Researcher: The binder covers an exposed strand edge and the neighbouring helices and loops of a TPM domain-containing protein from Flavobacteriaceae.

The target is: MKFSSTALLLFLLFFSCKSQVNSDSSILQENSNSLAVVDSSNIFSISENYDLANKLVQYAEKTTRQIVVVTVDSIFPYDDIRKYAGDLRNYWGIVQKDVDNGLVLVLSTSLKKVAISTGYGTKKILTDSICKKVIDSVMVPAFKKGNYYIGVDNGVDSLIEIWNTKKTFD

The starting minibinder, of 71 residues, is: MLNLEFTPEERKLSDKYFGKNGGSVVLYEHDNDELEVISSDGKPSYENLTPEEKKQLEELREKFKKQLKQQ

Computed backbone of the complex, before any changes:
Amino acid sequence: MKFSSTALLLFLLFFSCKSQVNSDSSILQENSNSLAVVDSSNIFSISENYDLANKLVQYAEKTTRQIVVVTVDSIFPYDDIRKYAGDLRNYWGIVQKDVDNGLVLVLSTSLKKVAISTGYGTKKILTDSICKKVIDSVMVPAFKKGNYYIGVDNGVDSLIEIWNTKKTFD
Amino acid sequence: MLNLEFTPEERKLSDKYFGKNGGSVVLYEHDNDELEVISSDGKPSYENLTPEEKKQLEELREKFKKQLKQQ
């Protein structure tokens, strides 16, 4: 019997199609291009948003691995972006019936912070050490040059490449 | 408009569902060039939820979905 997790992916896309894209930057958790990219800070161009979202949706369709990228100017009423990123991960996990295979990346150029929040299953492969290395070696150098999209896009590519390499049992 | 804050009761349920400390967060702060980690060893445990807690989780999901529709 050859059944896959594709049904979960289709359920995710169905919910995303029901959500309307809001251009109001204060309503950041919803987008019509799936749950993949919420650019509330408007720091990505239209084509950059589309390209990144399409990549992440296609990855989730192939693997069930959910990567969400969020940009924000403010996390009010939160005062700690770590708690914000963790709660965001759990919020989306509840909506999507996803327990432990997600990753949320939160970037705030105004707060000058980036956070990667990983679920229990994700962290077994994309360990804290790996996430630190990708942030430090790939994302931050680009951010320091003002190249936020390149930093995020290359960082996501690195995470995906590592995730693909380490997920197989031997 | 999306209210991301969990009530205390919702947070307790979420913590039980995802496991205590629920996952990991790796944070970079540009102003001090620091990387910080809050790491979790908690394993998600749907099977540890009582039937009532599973029902409460579904109600929470519907609440969140309704919030998303009102955006």

Modeller: The binder's first strand pairs with that edge, while its helices lie against the target helix bearing Tyr91 and Ile94. All the complexes are modelled, so structures and binding outcomes alike are predictions, not measurements.

Researcher: Does the binder mutant Val25 to Ile retain less affinity than the starting design?

Modeller: No, it is predicted to hold more, and becomes the current lead. Both side chains reach from the first strand to target Arg82 and Ser117; isoleucine's extra carbon probably fills that space better.

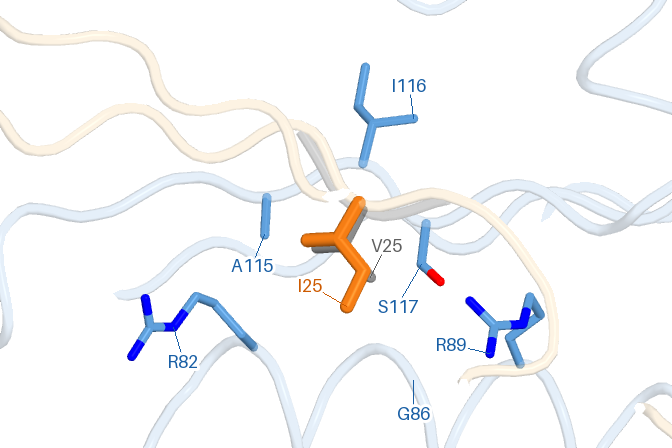
Val25 (gray) to Ile (orange), with target residues including Arg82 and Ser117 in blue. Here and below, any dashes link polar atoms that lie close in one sampled model; the description keeps to bonds found in a majority of the models.

Researcher: Is Glu36 to Pro likely to gain or lose affinity?

Modeller: It is predicted to lose a great deal. Glu36, in the second strand, forms a salt bridge with target Arg82, whereas the mutant has no reliable placement. Proline removes the charge and a backbone hydrogen-bond donor, probably disrupting the strand.

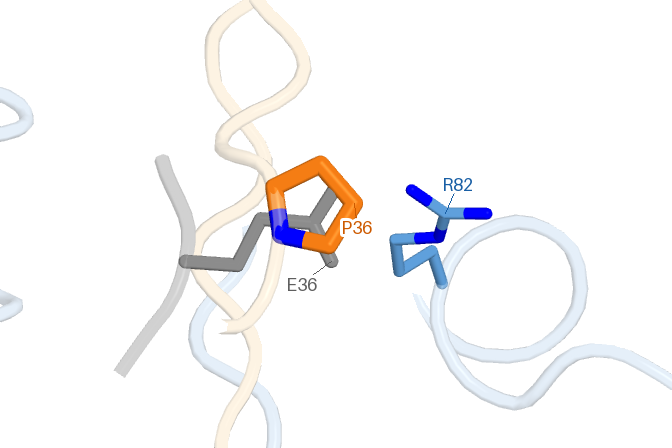
Glu36 to Pro, beside target Arg82.

Researcher: Is Asp41 to Arg an improvement over the current lead?

Modeller: No, it's a large predicted step backward, with no dependable complex. This loop aspartate has no steady target partner, so lost contacts don't explain it. Repulsion from nearby target Lys123 is one possibility.

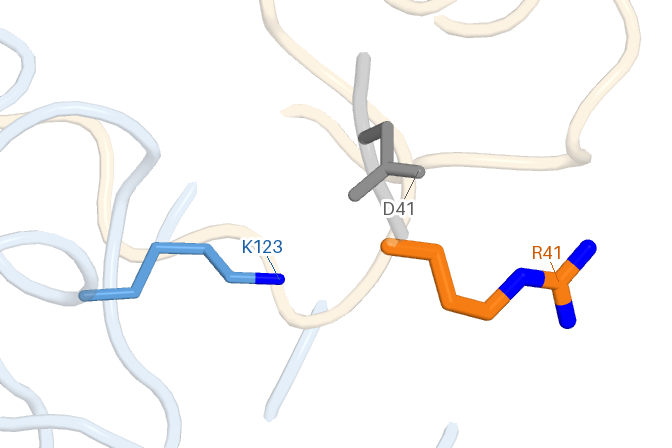
Asp41 to Arg, overlaid on the earlier pose near target Lys123.

Researcher: Does Phe64 to Leu favour binding or disfavour it?

Modeller: It strongly disfavours predicted binding. Phe64, in the second helix, nestles against target Tyr91, Ile94 and Val95. With leucine the binder's position becomes uncertain, suggesting this patch needs the broad aromatic ring.

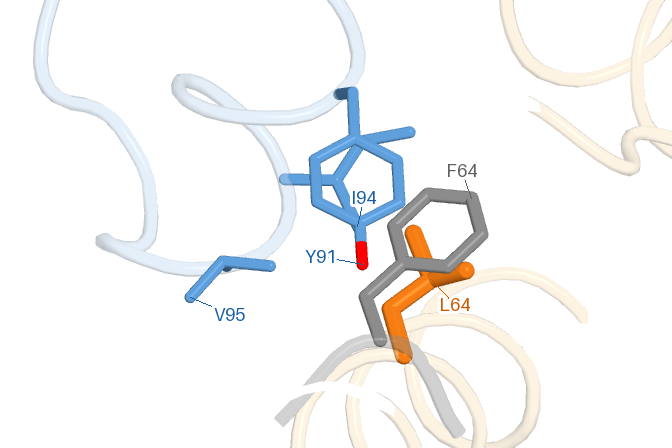
Phe64 to Leu, with target Tyr91, Ile94 and Val95.

Researcher: What's the verdict on Ser24 to Ala, Asp31 to Leu and Leu57 to Lys together?

Modeller: Very unfavourable, with much weaker computed binding and no settled arrangement. The serine hydrogen-bonds to target Lys123 and Asp128, the aspartate pairs with target Lys112, and the leucine touches target Ile94. Each substitution removes matching chemistry, so blame can't be assigned.

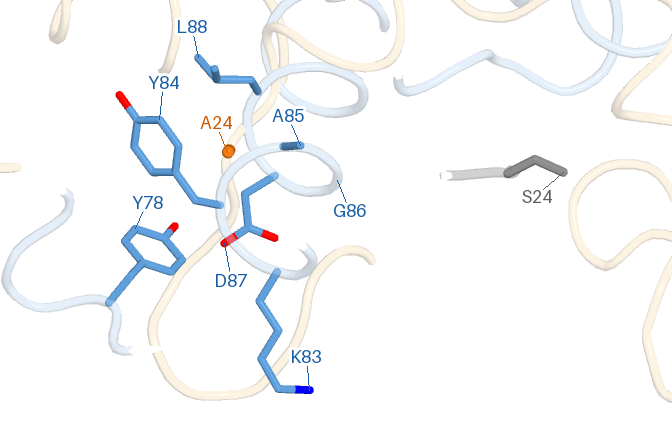
Ser24 to Ala, overlaid on the earlier pose, with target Tyr78 and Lys83 through Leu88.

Researcher: Does Leu35 to Tyr hurt binding?

Modeller: No, predicted binding is essentially unchanged, so leucine stays. Tyrosine keeps this second-strand position against target Lys132, Ile135 and Asp136, adding hydrogen bonds to that aspartate. The cost of shedding water may offset them, and binder Val37 loses contact with target Lys132.

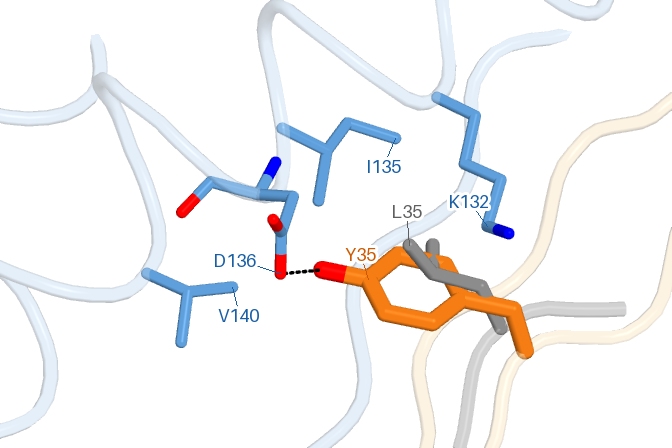
Leu35 to Tyr, with target Lys132, Ile135 and Asp136.

Researcher: Does the Pro44 to Met mutant retain less affinity?

Modeller: Yes, far less is predicted. The loop proline rests on target Tyr120, while the mutant cannot be placed with confidence. Proline's rigidity may hold the loop in shape.

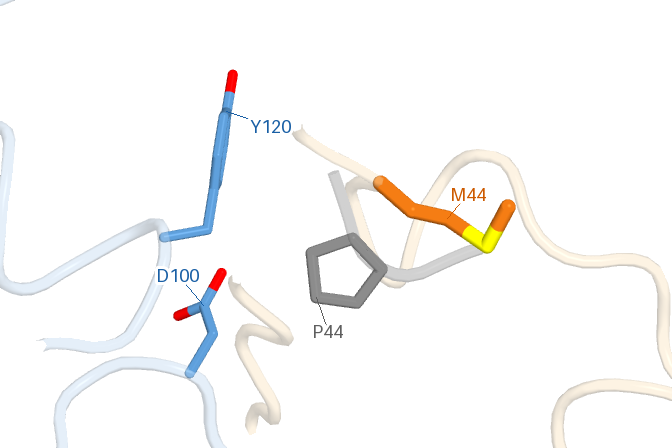
Pro44 to Met, overlaid on the earlier pose near target Asp100 and Tyr120.

Researcher: Assess Ile25 to Tyr, Glu29 to Asp and Ser39 to Thr: gain or loss?

Modeller: A predicted loss of affinity. Positions 25 and 39 keep their partners. The shorter Asp29 retains the salt bridge to target Lys113 but loses the packing, and binder Ser24 stops packing against target Lys123. Tyrosine may also crowd its site, but no substitution is isolated.

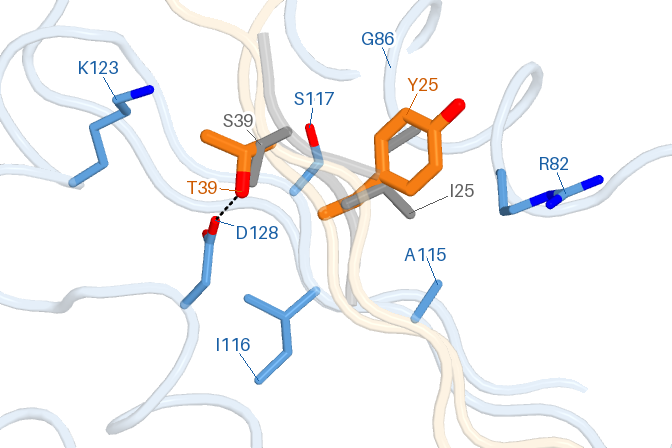
Ile25 to Tyr and Ser39 to Thr, with target Arg82, Ser117 and Asp128.

Researcher: Is combining Ser40 to Asp, Leu60 to Glu and Phe64 to Ile an improvement?

Modeller: No, it's a major computed setback, leaving no trustworthy pose. Ser40's backbone bonds to target Lys123, and Leu60 touches target Ile94. Adding charge beside that hydrophobic patch could be costly, as could losing the ring at 64 again.

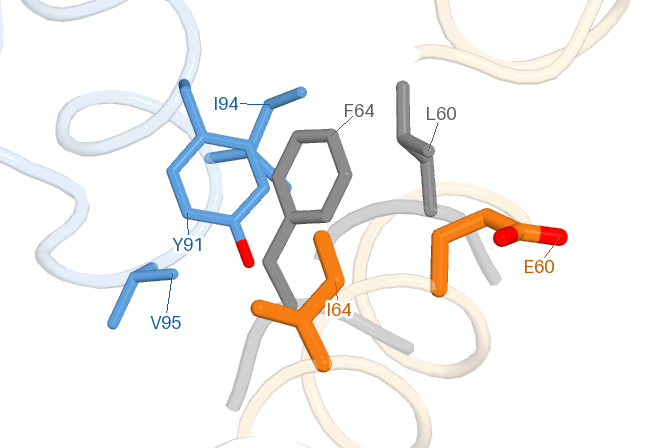
Phe64 to Ile and Leu60 to Glu, with target Tyr91, Ile94 and Val95.

Researcher: Do Arg11 to Ala, Leu27 to Lys and Glu29 to Arg favour binding?

Modeller: Together they heavily disfavour it in the prediction, and placement is unresolved. The binder gives up salt bridges from Arg11 to target Asp87 and from Glu29 to target Lys113. The new positive charges may also repel target Arg82 and Lys113.

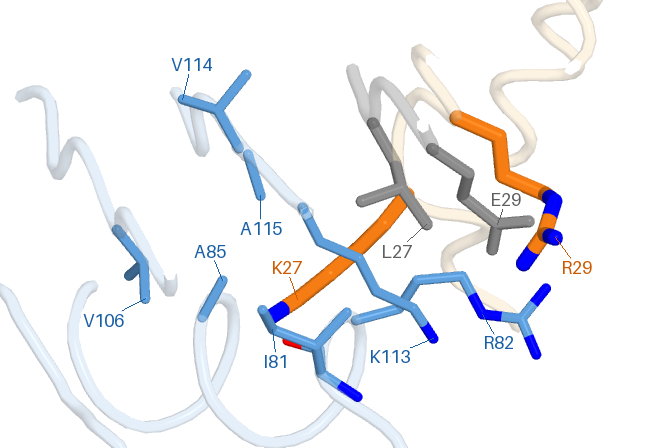
Leu27 to Lys and Glu29 to Arg, overlaid on the earlier pose near target Ile81, Arg82 and Lys113.

Researcher: What's the verdict on Phe6 to Tyr, Arg11 to Ala and Ser39 to Ala?

Modeller: Unfavourable, with far weaker predicted binding and no convincing complex. In the current lead, Phe6 lies against target Asp87 and Tyr91, and Ser39 hydrogen-bonds to target Asp128. Adding a hydroxyl, removing another or losing Arg11's salt bridge could each contribute.

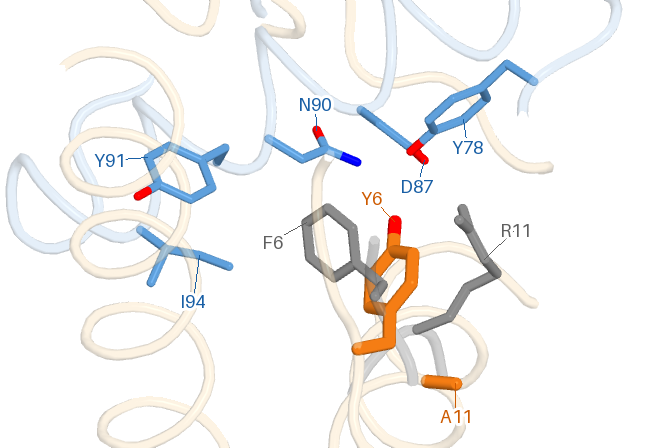
Phe6 to Tyr and Arg11 to Ala, overlaid on the earlier pose near target Asp87 and Tyr91.

Researcher: Do Leu2 to Val, Ile25 to Ala and Leu27 to Tyr hurt binding?

Modeller: Yes, modelled binding suffers badly, and no clear pose emerges. Leu2 only grazes target Tyr91, but Ile25 and Leu27 both press against target Arg82. Shrinking one while enlarging the other may spoil the strand's fit.

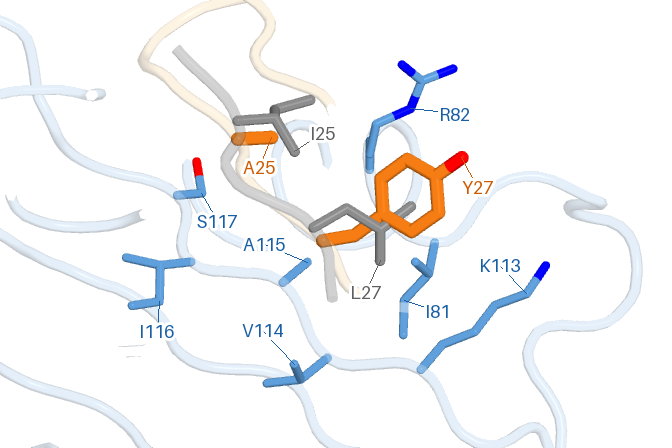
Leu27 to Tyr and Ile25 to Ala, with target Ile81, Arg82 and Ser117.

Researcher: Does the Gly42 to Ala mutant retain less affinity?

Modeller: No, it is expected to hold more, and Ala42 joins Ile25 in the current lead. Either residue merely brushes target Tyr120, but target Lys123 gains a hydrogen bond from binder Ser39 and a salt bridge from binder Asp41. Alanine probably steadies the loop.

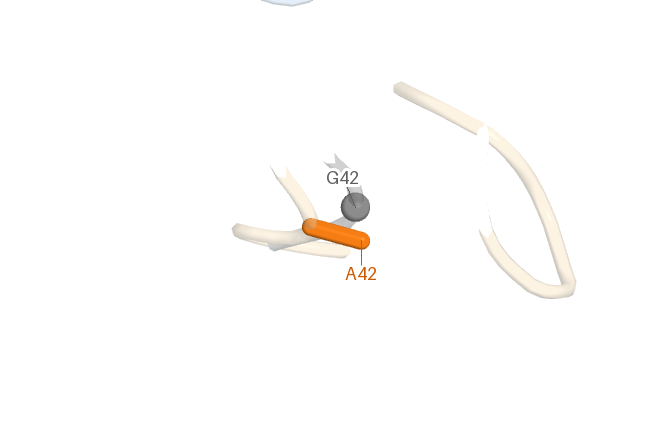
Gly42 to Ala, with no target residue close enough to draw.

Researcher: Is Leu27 to Tyr alone likely to gain or lose affinity?

Modeller: Likely to lose it, by prediction. Like leucine, tyrosine meets target Ile81, Arg82 and Lys113, but binder Asn21 and Ser24 lose backbone hydrogen bonds to the target. Despite gains elsewhere, the bulkier ring may displace the strand.

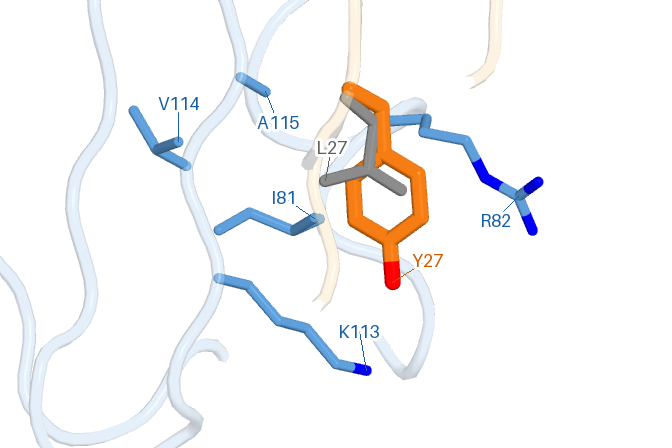
Leu27 to Tyr, with target Ile81, Arg82 and Lys113.

Researcher: Is the mutant with Phe18 to Ile, Gly22 to Ser and His30 to Met an improvement?

Modeller: Yes, a predicted improvement, and all three carry forward. Ile18, in the first helix, trades target Gly93 for Val99, while Ser22 preserves a backbone bond to target Arg89. The loop's Met30 keeps target Lys112 and exchanges target Lys144 for Lys113 and Phe143. Better hydrophobic packing is plausible, but the credit is joint.

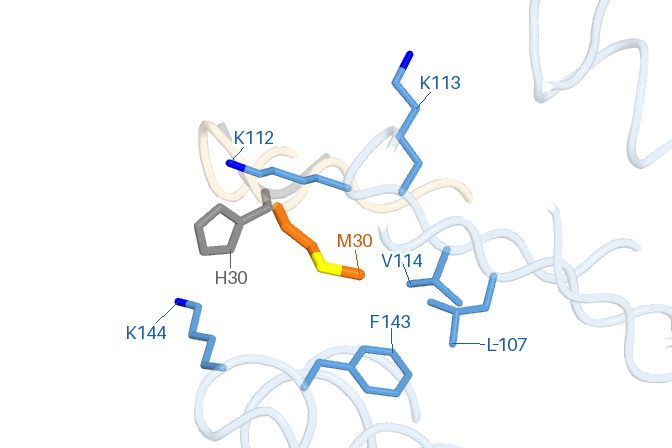
His30 to Met, with target Lys112, Lys113, Phe143 and Lys144.

Researcher: Do Ser14 to Ile, Leu27 to Ser and Leu35 to Phe favour binding or disfavour it?

Modeller: They favour modelled binding and are kept. Ile14, in the first helix, sits against target Asn90 and Ile94, which serine hardly reaches. Ser27 keeps target Arg82, exchanging target Ile81 and Lys113 for Ala115. Phe35 covers target Lys132, Ile135 and Asp136, where the preceding lead's leucine reaches only the lysine. Added nonpolar coverage may explain the combined gain.

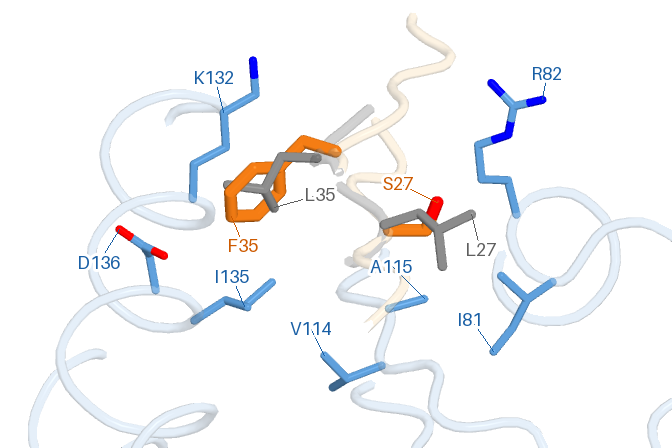
Leu27 to Ser and Leu35 to Phe, with target Arg82, Ala115, Lys132 and Ile135.

Researcher: Which design is best overall?

Modeller: That last mutant, predicted to bind far better than the start: MLNLEFTPEERKLIDKYIGKNSGSIVSYEMDNDEFEVISSDAKPSYENLTPEEKKQLEELREKFKKQLKQQ

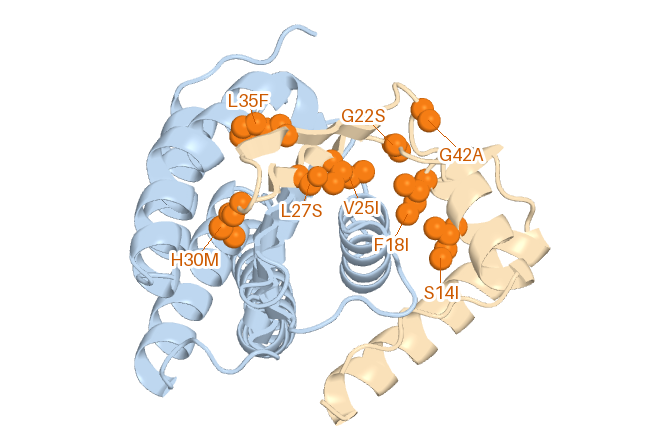
The final complex, with the target pale blue, the binder pale orange and substituted side chains as orange spheres.

Researcher: What does this target want from a binder?

Modeller: The predictions favour a strand whose backbone at 24, 26 and 28, continuing to 30, pairs with target Thr118, Ile116, Val114 and Lys112, with isoleucine at 25. They favour hydrophobic cover around target Tyr91, Ile94 and Val95, especially from binder Phe64, and a restrained loop with Ala42 and Pro44. Binder Ile14, Ile18, Ser22, Ser27, Met30 and Phe35 are supported only in combination.

The favoured designs also match charges: acidic binder residues at 29, 31, 33, 36 and 41 face the target's lysines and Arg82, while binder Arg11 meets target Asp87. The predictions argue against proline at 36, arginine at 41, methionine at 44, tyrosine at 27 and losing the aromatic ring at 64.